Scientist: The target is a bacterial protein, the cytotoxic translational repressor of a toxin-antitoxin stability system. Its sequence: MADNTLRLDLNSPVFQRDLFVLEKAEQTALLSTLKRLSTMSWPQVYADRGLKWEAIHSRQGPNGQRLYSFRASKVFRVLGYRDGPWLRILSLHADHDSAYH
The binder is a 76-residue minibinder, and its starting sequence: MSKEELLEEIILFLDSSEFVFKEIKNQAREAEENGGSAEEFEDILDLIEFWAKYMKNKAEEFIEEAKEAKEEKKKQ

This is the structural model for those sequences.
Amino acid sequence: MADNTLRLDLNSPVFQRDLFVLEKAEQTALLSTLKRLSTMSWPQVYADRGLKWEAIHSRQGPNGQRLYSFRASKVFRVLGYRDGPWLRILSLHADHDSAYH
Amino acid sequence: MSKEELLEEIILFLDSSEFVFKEIKNQAREAEENGGSAEEFEDILDLIEFWAKYMKNKAEEFIEEAKEAKEEKKKQ
């Protein structure tokens, strides 16, 4: 049966540095969120109240793509963009305003 | 995707994975210095498992891209 689950791209050096400077509890929360995402379809991502998926209008991705953020924990949001089935992760931000600036 | 572009993506992915494994090793060393609680080791093992699963998924993507490139060449 065709797998309609989202694919995570975790290759961004910025994201990887952000991940490994987190306190362990926040790192665990982020990993839990990413694991859950890897089992979801795109419609489920858009509808998930915990993720709070939002478009970011003030910034663009590497090739002019629309950027999005979603909640990784009570403290952190993840910045990324959709590329077909892929969610390409760029960075972490400690609050809503830092993801937008 | 061309063969050259695919090889470049594979190299970037391996460089990225090398960095992540270095950081996981650093966390394991810190855990050892701090007495190595069961919870600390479980967190490290969870990171290893998570990244291994991601690497498997990426390898499958690379394999599929290589098959598509080979089929395009055959049709020419």
């Amino acid at each position: 049966m065709a797998d309609n689950t989202l694919r995570l791209d975790l290759n961004s050096p910025v994201f990887q540095r952000d991940l490994f400077v987190l306190e362990k509890a926040e790192q665990t929360a982020l990993l839990s969120t990413l694991k859950r995402l890897s089992t979801m379809s795109w419609p489920q991502v858009y509808a998930d109240r915990g993720l709070k998926w939002e478009a970011i209008h003030s910034r663009q991705g590497p090739n002019g793509q629309r950027l999005y953020s979603f909640r990784a924990s009570k403290v952190f949001r993840v910045l990324g963009y959709r590329d077909g089935p892929w969610l390409r992760i760029l960075s972490l931000h400690a609050d809503h305003d830092s993801a937008y600036h | 995707m061309s063969k050259e572009e695919l090889l470049e993506e594979i190299i970037l992915f391996l460089d990225s994975s090398e960095f992540v494994f270095k950081e996981i090793k650093n966390q394991a060393r810190e855990a050892e210095e701090n007495g190595g609680s069961a919870e600390e080791f479980e967190d490290i093992l969870d990171l290893i498992e998570f990244w291994a699963k991601y690497m498997k998924n990426k390898a499958e993507e690379f394999i599929e891209e290589a098959k598509e490139a080979k089929e395009e060449k055959k049709k020419q």
What does the site look like?

Colleague: The modelled site on the target is a greasy strip with a charged rim. Leu10, Phe20, Leu31 and Leu34 supply the grease, with Trp86 at one end. Around them lie the polar Asn11, Gln16, Gln27 and Thr28, and the positive Arg7, Arg17, Lys24, Lys35 and Arg88. The binder lays two helices across it. Structures and binding effects here are all calculated; none comes from an experiment.

Scientist: Start on the binder's helix 1, with p.Gln27His. What does this swap do?

Colleague: It is predicted to diminish binding, so the starting design remains the current lead. Binder Gln27 hydrogen-bonds to the target's own Gln27, amide side chain to amide side chain. The model gives no reliable placement for His27, so the contacts can't say what goes wrong.

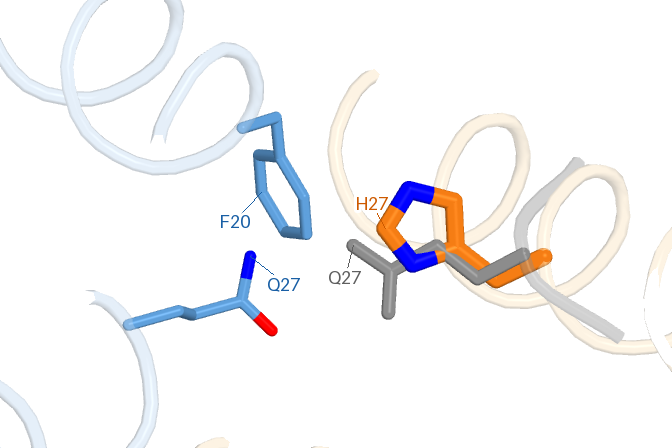
p.Gln27His laid onto the earlier design's pose, with the old side chain in gray, the new one in orange and the target's Phe20 and Gln27 in blue. The close-ups each come from a single predicted structure, whose polar contacts are dashed; the text follows the consensus of the predictions, so the two can differ.

Scientist: Also on helix 1, p.Val20Ile. How does that mutant fare?

Colleague: Affinity is expected to be reduced, and the lead is unchanged. Val20 rests against the target's Gln16 and Phe20, and so does Ile20. Binder Tyr54 even picks up contact with the target's Leu8. The contact list therefore doesn't explain the loss; the extra carbon may simply crowd a snug spot.

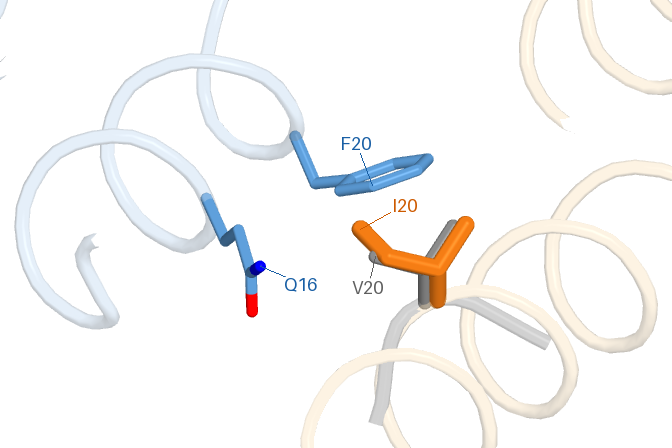
p.Val20Ile beside the target's Gln16 and Phe20.

Scientist: Now one swap on each helix: p.Ser16Pro/p.Asp46Ile.

Colleague: Predicted binding is about level, so the pair isn't carried forward. Ser16 loses its hydrogen bonds to the target's Asn11 and Gln16, and Pro16 only rests on Gln16. Asp46 gives up a salt bridge with the target's Lys35, which Ile46 merely touches. The binder also shifts: Glu9 and Leu12 reach Asn11, while Phe19 and Val20 let go of Gln16. Gains and losses may roughly cancel.

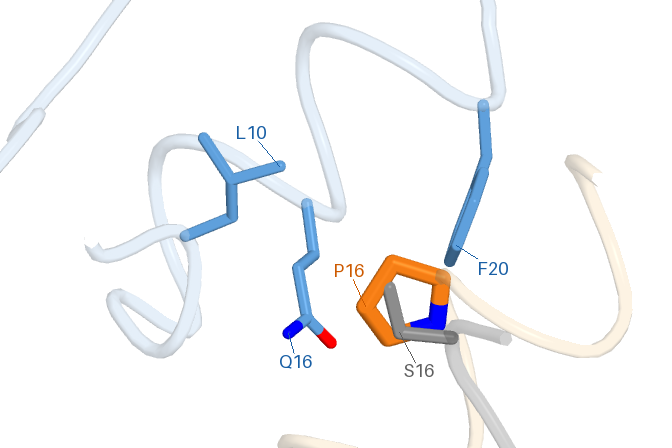
p.Ser16Pro, with the old binder laid onto the new pose, near the target's Leu10, Gln16 and Phe20.

Scientist: Position 46 on its own, then: p.Asp46Thr.

Colleague: This swap is predicted to boost binding, and it becomes the current lead. The salt bridge with the target's Lys35 goes, but Thr46 hydrogen-bonds to that lysine and also packs against Leu31. Nearby, Asp43 gains a hydrogen bond to the target's Thr28, while Tyr54 loses one to the backbone of Leu10. A likely reason is that Thr, part polar and part greasy, suits a spot between a lysine and a leucine better than a full charge does.

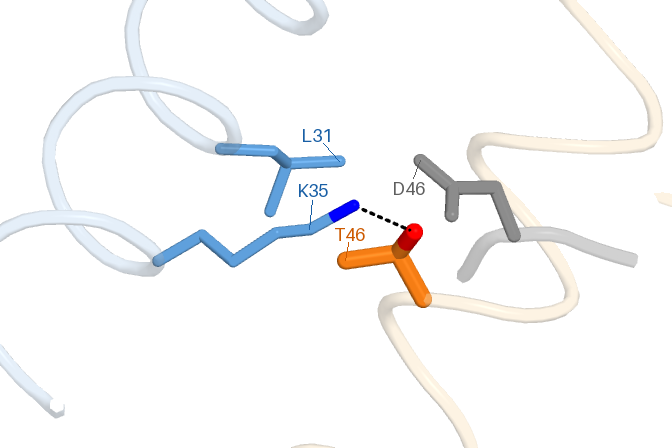
p.Asp46Thr with the target's Leu31 and Lys35.

Scientist: On that lead, two swaps along helix 2: p.Glu40Asp/p.Asn57Gln.

Colleague: No real change in affinity is expected, and the lead stays. Asp40 keeps both the packing and the salt bridge that Glu40 makes with the target's Lys24, as its charge is the same. Asn57 lies against the target's Arg7 and Trp86; Gln57 holds on to Arg7 but not Trp86.

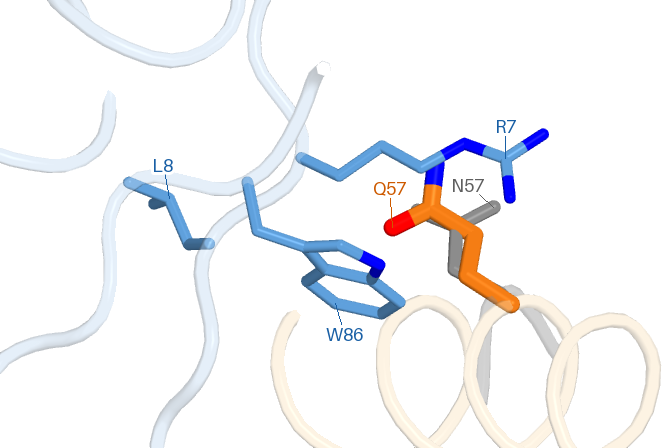
p.Asn57Gln near the target's Arg7, Leu8 and Trp86.

Scientist: What about a larger side chain in the middle of helix 2, p.Leu47Trp?

Colleague: It is predicted to diminish binding, so Leu47 stays. Trp47 touches the same target residues as Leu47 did: Leu19, Phe20 and Leu31. The damage shows up next door, where Ile24 comes off Phe20 and Glu40 loses its salt bridge with Lys24. Trp's bulk probably disturbs its neighbours, and new contacts from Ser16 and Phe19 don't make up for it.

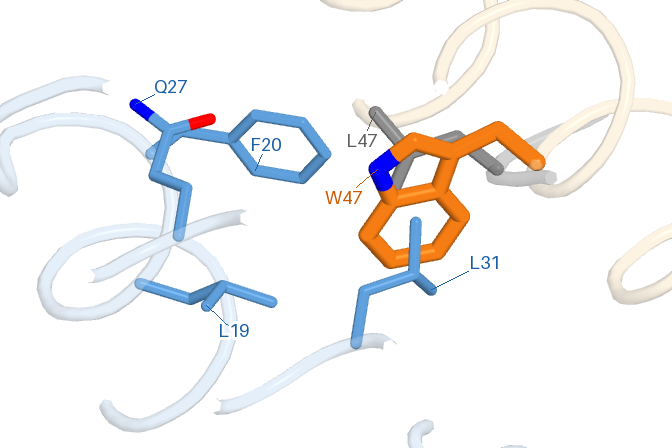
p.Leu47Trp with the target's Leu19, Phe20, Gln27 and Leu31.

Scientist: Back on helix 1, a charged residue becomes a greasy one: p.Glu23Ile.

Colleague: Binding is predicted to drop sharply, and the lead holds. Glu23 lies against the target's Phe20, so a greasy replacement might look natural. Yet the model finds no dependable placement for Ile23, and the contacts leave the size of the loss unexplained.

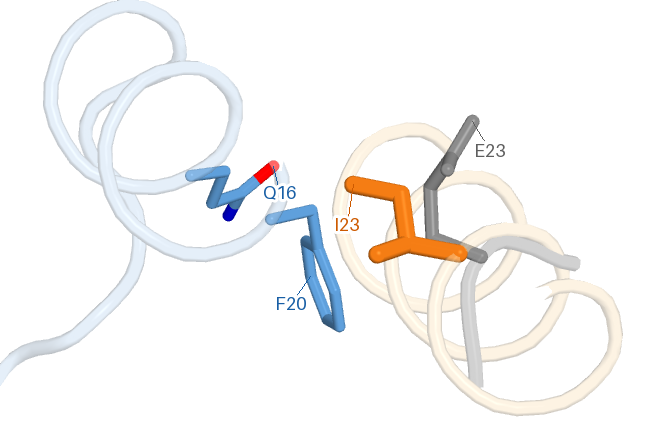
p.Glu23Ile laid onto the earlier design's pose, with the target's Gln16 and Phe20.

Scientist: Next is the double mutant p.Gln27Ser/p.Asn57Val.

Colleague: Affinity is expected to be strongly reduced; neither swap is kept. Ser27 loses the hydrogen bond to the target's Gln27 and only grazes Phe20, probably because its side chain is too short. Val57 still touches Arg7 and Trp86. Elsewhere, Thr46 drops its hydrogen bond to Lys35, and Phe50 moves from Leu31 and Lys35 towards Leu8 and Leu10. The two swaps came together, so the blame can't be divided with certainty.

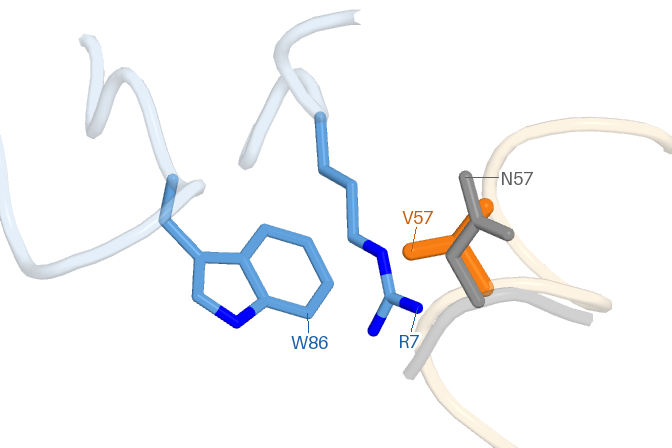
p.Asn57Val beside the target's Arg7 and Trp86.

Scientist: Then a swap that removes a single hydroxyl, p.Tyr54Phe on helix 2.

Colleague: It is predicted to enhance affinity and becomes the current lead. Tyr54 hydrogen-bonds to the target's Asp9, and Phe54 cannot. The ring still packs on Asp9, Leu10, Asn11 and Trp86. Perhaps burying the hydroxyl costs more than its hydrogen bond returns.

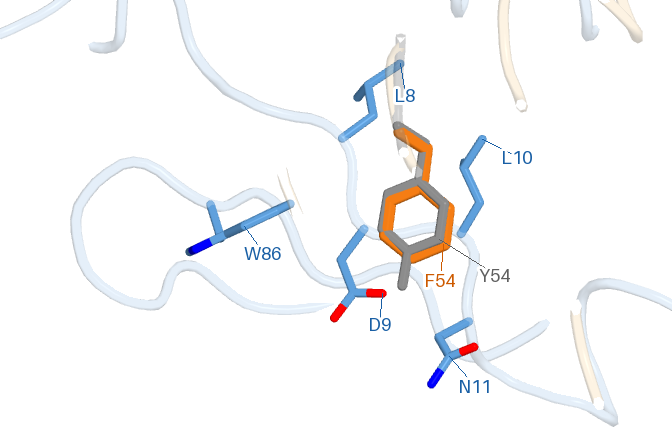
p.Tyr54Phe with the target's Leu8, Asp9, Leu10, Asn11 and Trp86.

Scientist: Building on Phe54, what does p.Ser16Asn/p.Asn57Gln do?

Colleague: The pair is predicted to boost binding, and both swaps go into the current lead. Ser16 hydrogen-bonds to the target's Gln16. Asn16 turns to Asn11 instead, bonding to both its side chain and its backbone, perhaps thanks to its longer amide. Gln57 keeps the contacts with Arg7 and Trp86. Gln57 made little difference when paired with Asp40, which points towards Asn16, but no mutant tests either swap alone.

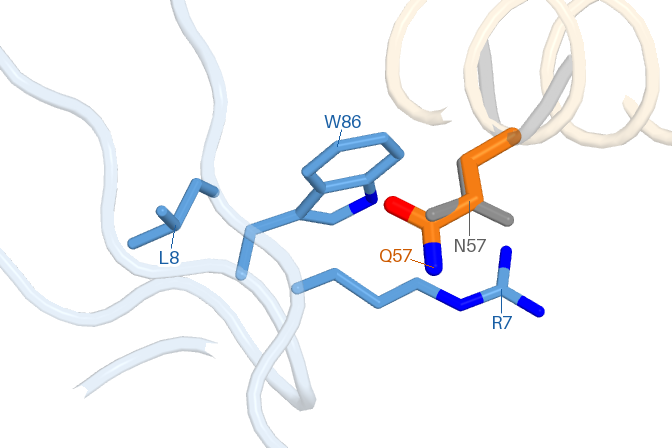
p.Asn57Gln, in the mutant that also carries p.Ser16Asn, near the target's Arg7, Leu8 and Trp86.

Scientist: Now two greasy positions, one per helix: p.Val20Ile/p.Phe50Ile.

Colleague: Predicted binding is diminished, and the lead is unchanged. Ile20 again touches the same Gln16 and Phe20 as Val20. Phe50 packs on the target's Leu31, Leu34 and Lys35; Ile50 trades Leu31 for Leu10. Around them, Ile24 leaves Phe20, and the polar links from Glu40 to Lys24 and from Thr46 to Lys35 vanish. The pair alone can't show which swap matters more.

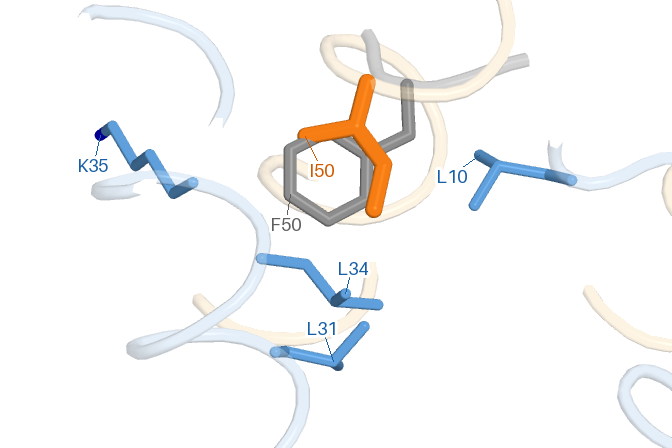
p.Phe50Ile, in the mutant that also carries p.Val20Ile, with the target's Leu10, Leu31, Leu34 and Lys35.

Scientist: And p.Phe50Ile with a different partner, p.Phe50Ile/p.Lys73Glu?

Colleague: Binding is predicted to be much the same, so the lead stays. Ile50 makes only light contact with Leu10, Leu31, Leu34 and Lys35, and Thr46 again loses its bond to Lys35. Residue 73 has no steady contact with the target in either form. With Val20 in place, then, Ile50 seems tolerable, which casts more suspicion on Ile20 in the previous pair.

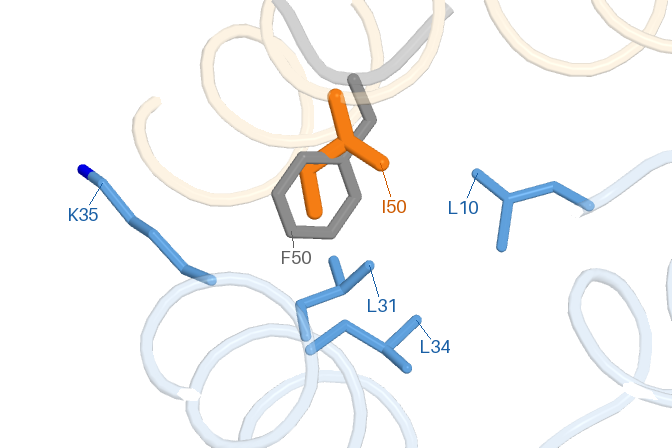
p.Phe50Ile, in the mutant that also carries p.Lys73Glu, with the target's Leu10, Leu31, Leu34 and Lys35.

Scientist: What of p.Arg29Lys/p.Ala69Val?

Colleague: Affinity is expected to hold steady, with no gain to carry forward. Neither position steadily touches the target before or after, and Lys29 keeps the positive charge of Arg29. Little change is what one would expect so far from the contact surface.

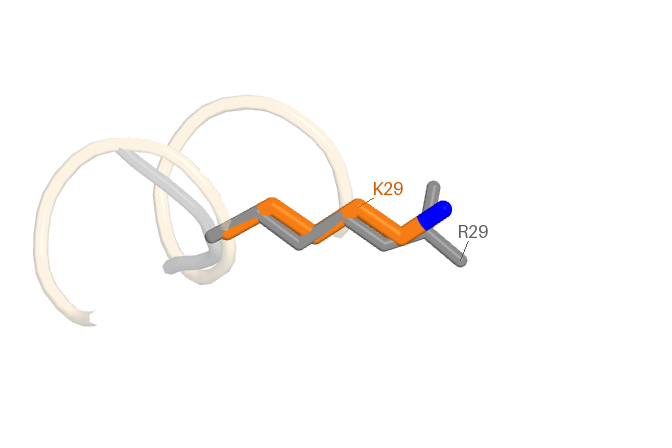
p.Arg29Lys, with no target residue close enough to be drawn.

Scientist: Positions 20 and 50 once more, both made smaller: p.Val20Ala/p.Phe50Val.

Colleague: The predicted effect is negligible, and the lead remains. Ala20 just brushes Gln16 and Phe20, and Val50 exchanges its three target contacts for Leu10. Thr46 loses its bond to Lys35, but Glu49 forms a salt bridge with that same lysine, which may compensate.

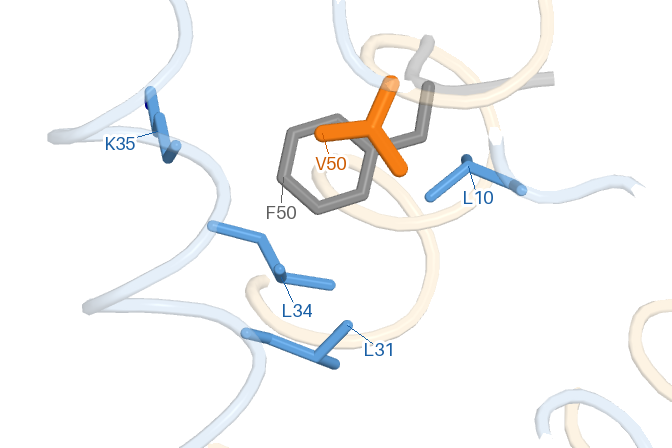
p.Phe50Val, in the mutant that also carries p.Val20Ala, with the target's Leu10, Leu31, Leu34 and Lys35.

Scientist: On helix 1, an aromatic in place of an aliphatic: p.Ile24Tyr.

Colleague: It is predicted to diminish binding severely, so Ile24 stays. Both side chains pack on the target's Phe20. With Tyr24, though, helix 2 loses contacts: Glu39 with Thr28, Glu40 with Lys24, and Asp43 with Leu31. The larger ring may be pushing the neighbourhood out of register.

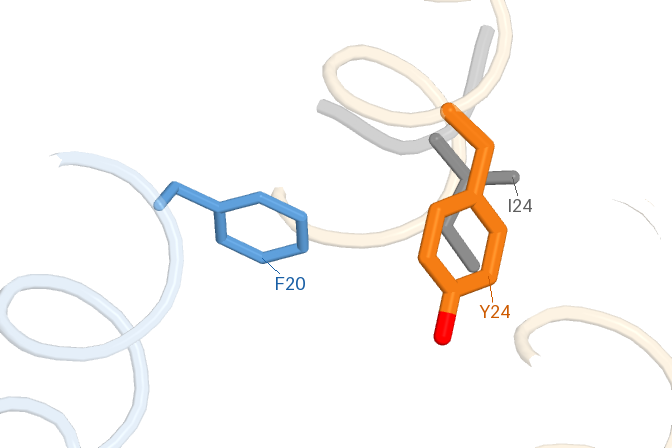
p.Ile24Tyr beside the target's Phe20.

Scientist: Further along helix 2, p.Glu61Gln takes away a charge.

Colleague: Affinity is expected to be reduced, and the lead keeps Glu61. Glu61 packs on and hydrogen-bonds to the target's Trp86 and forms a salt bridge with Arg88. Gln61 hydrogen-bonds to both, but being neutral it can't form the salt bridge, which is the likely cost.

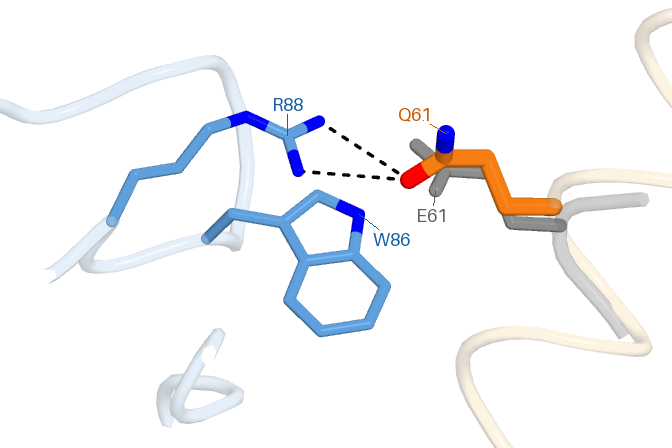
p.Glu61Gln with the target's Trp86 and Arg88.

Scientist: And two methionines on helix 1, p.Ile24Met/p.Gln27Met?

Colleague: The double swap is predicted to diminish binding, so it isn't kept. Met24 touches Phe20 more weakly than Ile24 does. Met27 packs on Phe20 but can't replace the hydrogen bond to the target's Gln27. Glu40 also lets go of Lys24, and Thr46 of Lys35. How much each methionine contributes is unclear.

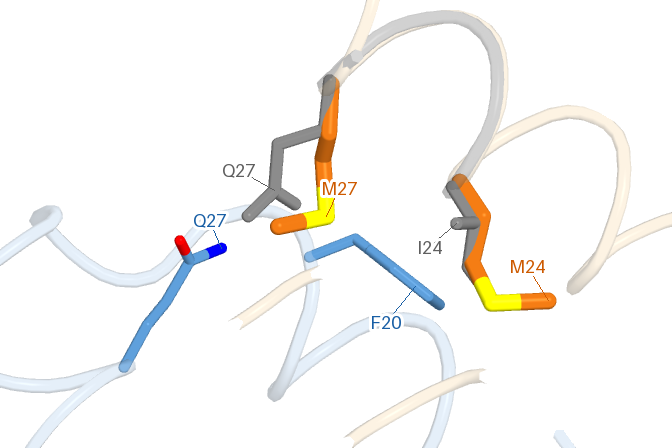
p.Gln27Met and p.Ile24Met with the target's Phe20 and Gln27.

Scientist: Which design comes out on top?

Colleague: The lead carrying p.Ser16Asn/p.Asp46Thr/p.Tyr54Phe/p.Asn57Gln, which is predicted to bind far better than the start. Its sequence: MSKEELLEEIILFLDNSEFVFKEIKNQAREAEENGGSAEEFEDILTLIEFWAKFMKQKAEEFIEEAKEAKEEKKKQ

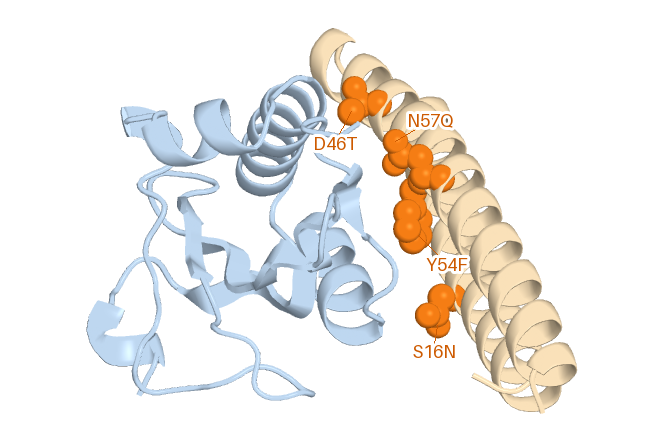
The whole final complex, target in pale blue and binder in pale orange, with the side chains that differ from the start as orange spheres.

Scientist: So what does this target want from a binder?

Colleague: On helix 1, the predictions favor a compact aliphatic at 24 against the target's Phe20, and nothing larger than Val at 20. They favor keeping Glu23, and Gln27 to pair with the target's Gln27. Asn16, facing Asn11, looks helpful, though it was only tested alongside Gln57.

On helix 2, they favor Thr46 between Leu31 and Lys35, Leu47 over a bulkier Trp, and Phe54 over Tyr on the patch from Asp9 to Trp86. An acid at 40 suits Lys24, and Glu61 suits Arg88. Position 50 is more forgiving: smaller aliphatics there cost little unless Ile20 comes too.

What to avoid is extra bulk around Phe20, losing the polar group at 27, and neutralizing Glu61. Whether any of these designs really binds is still unknown.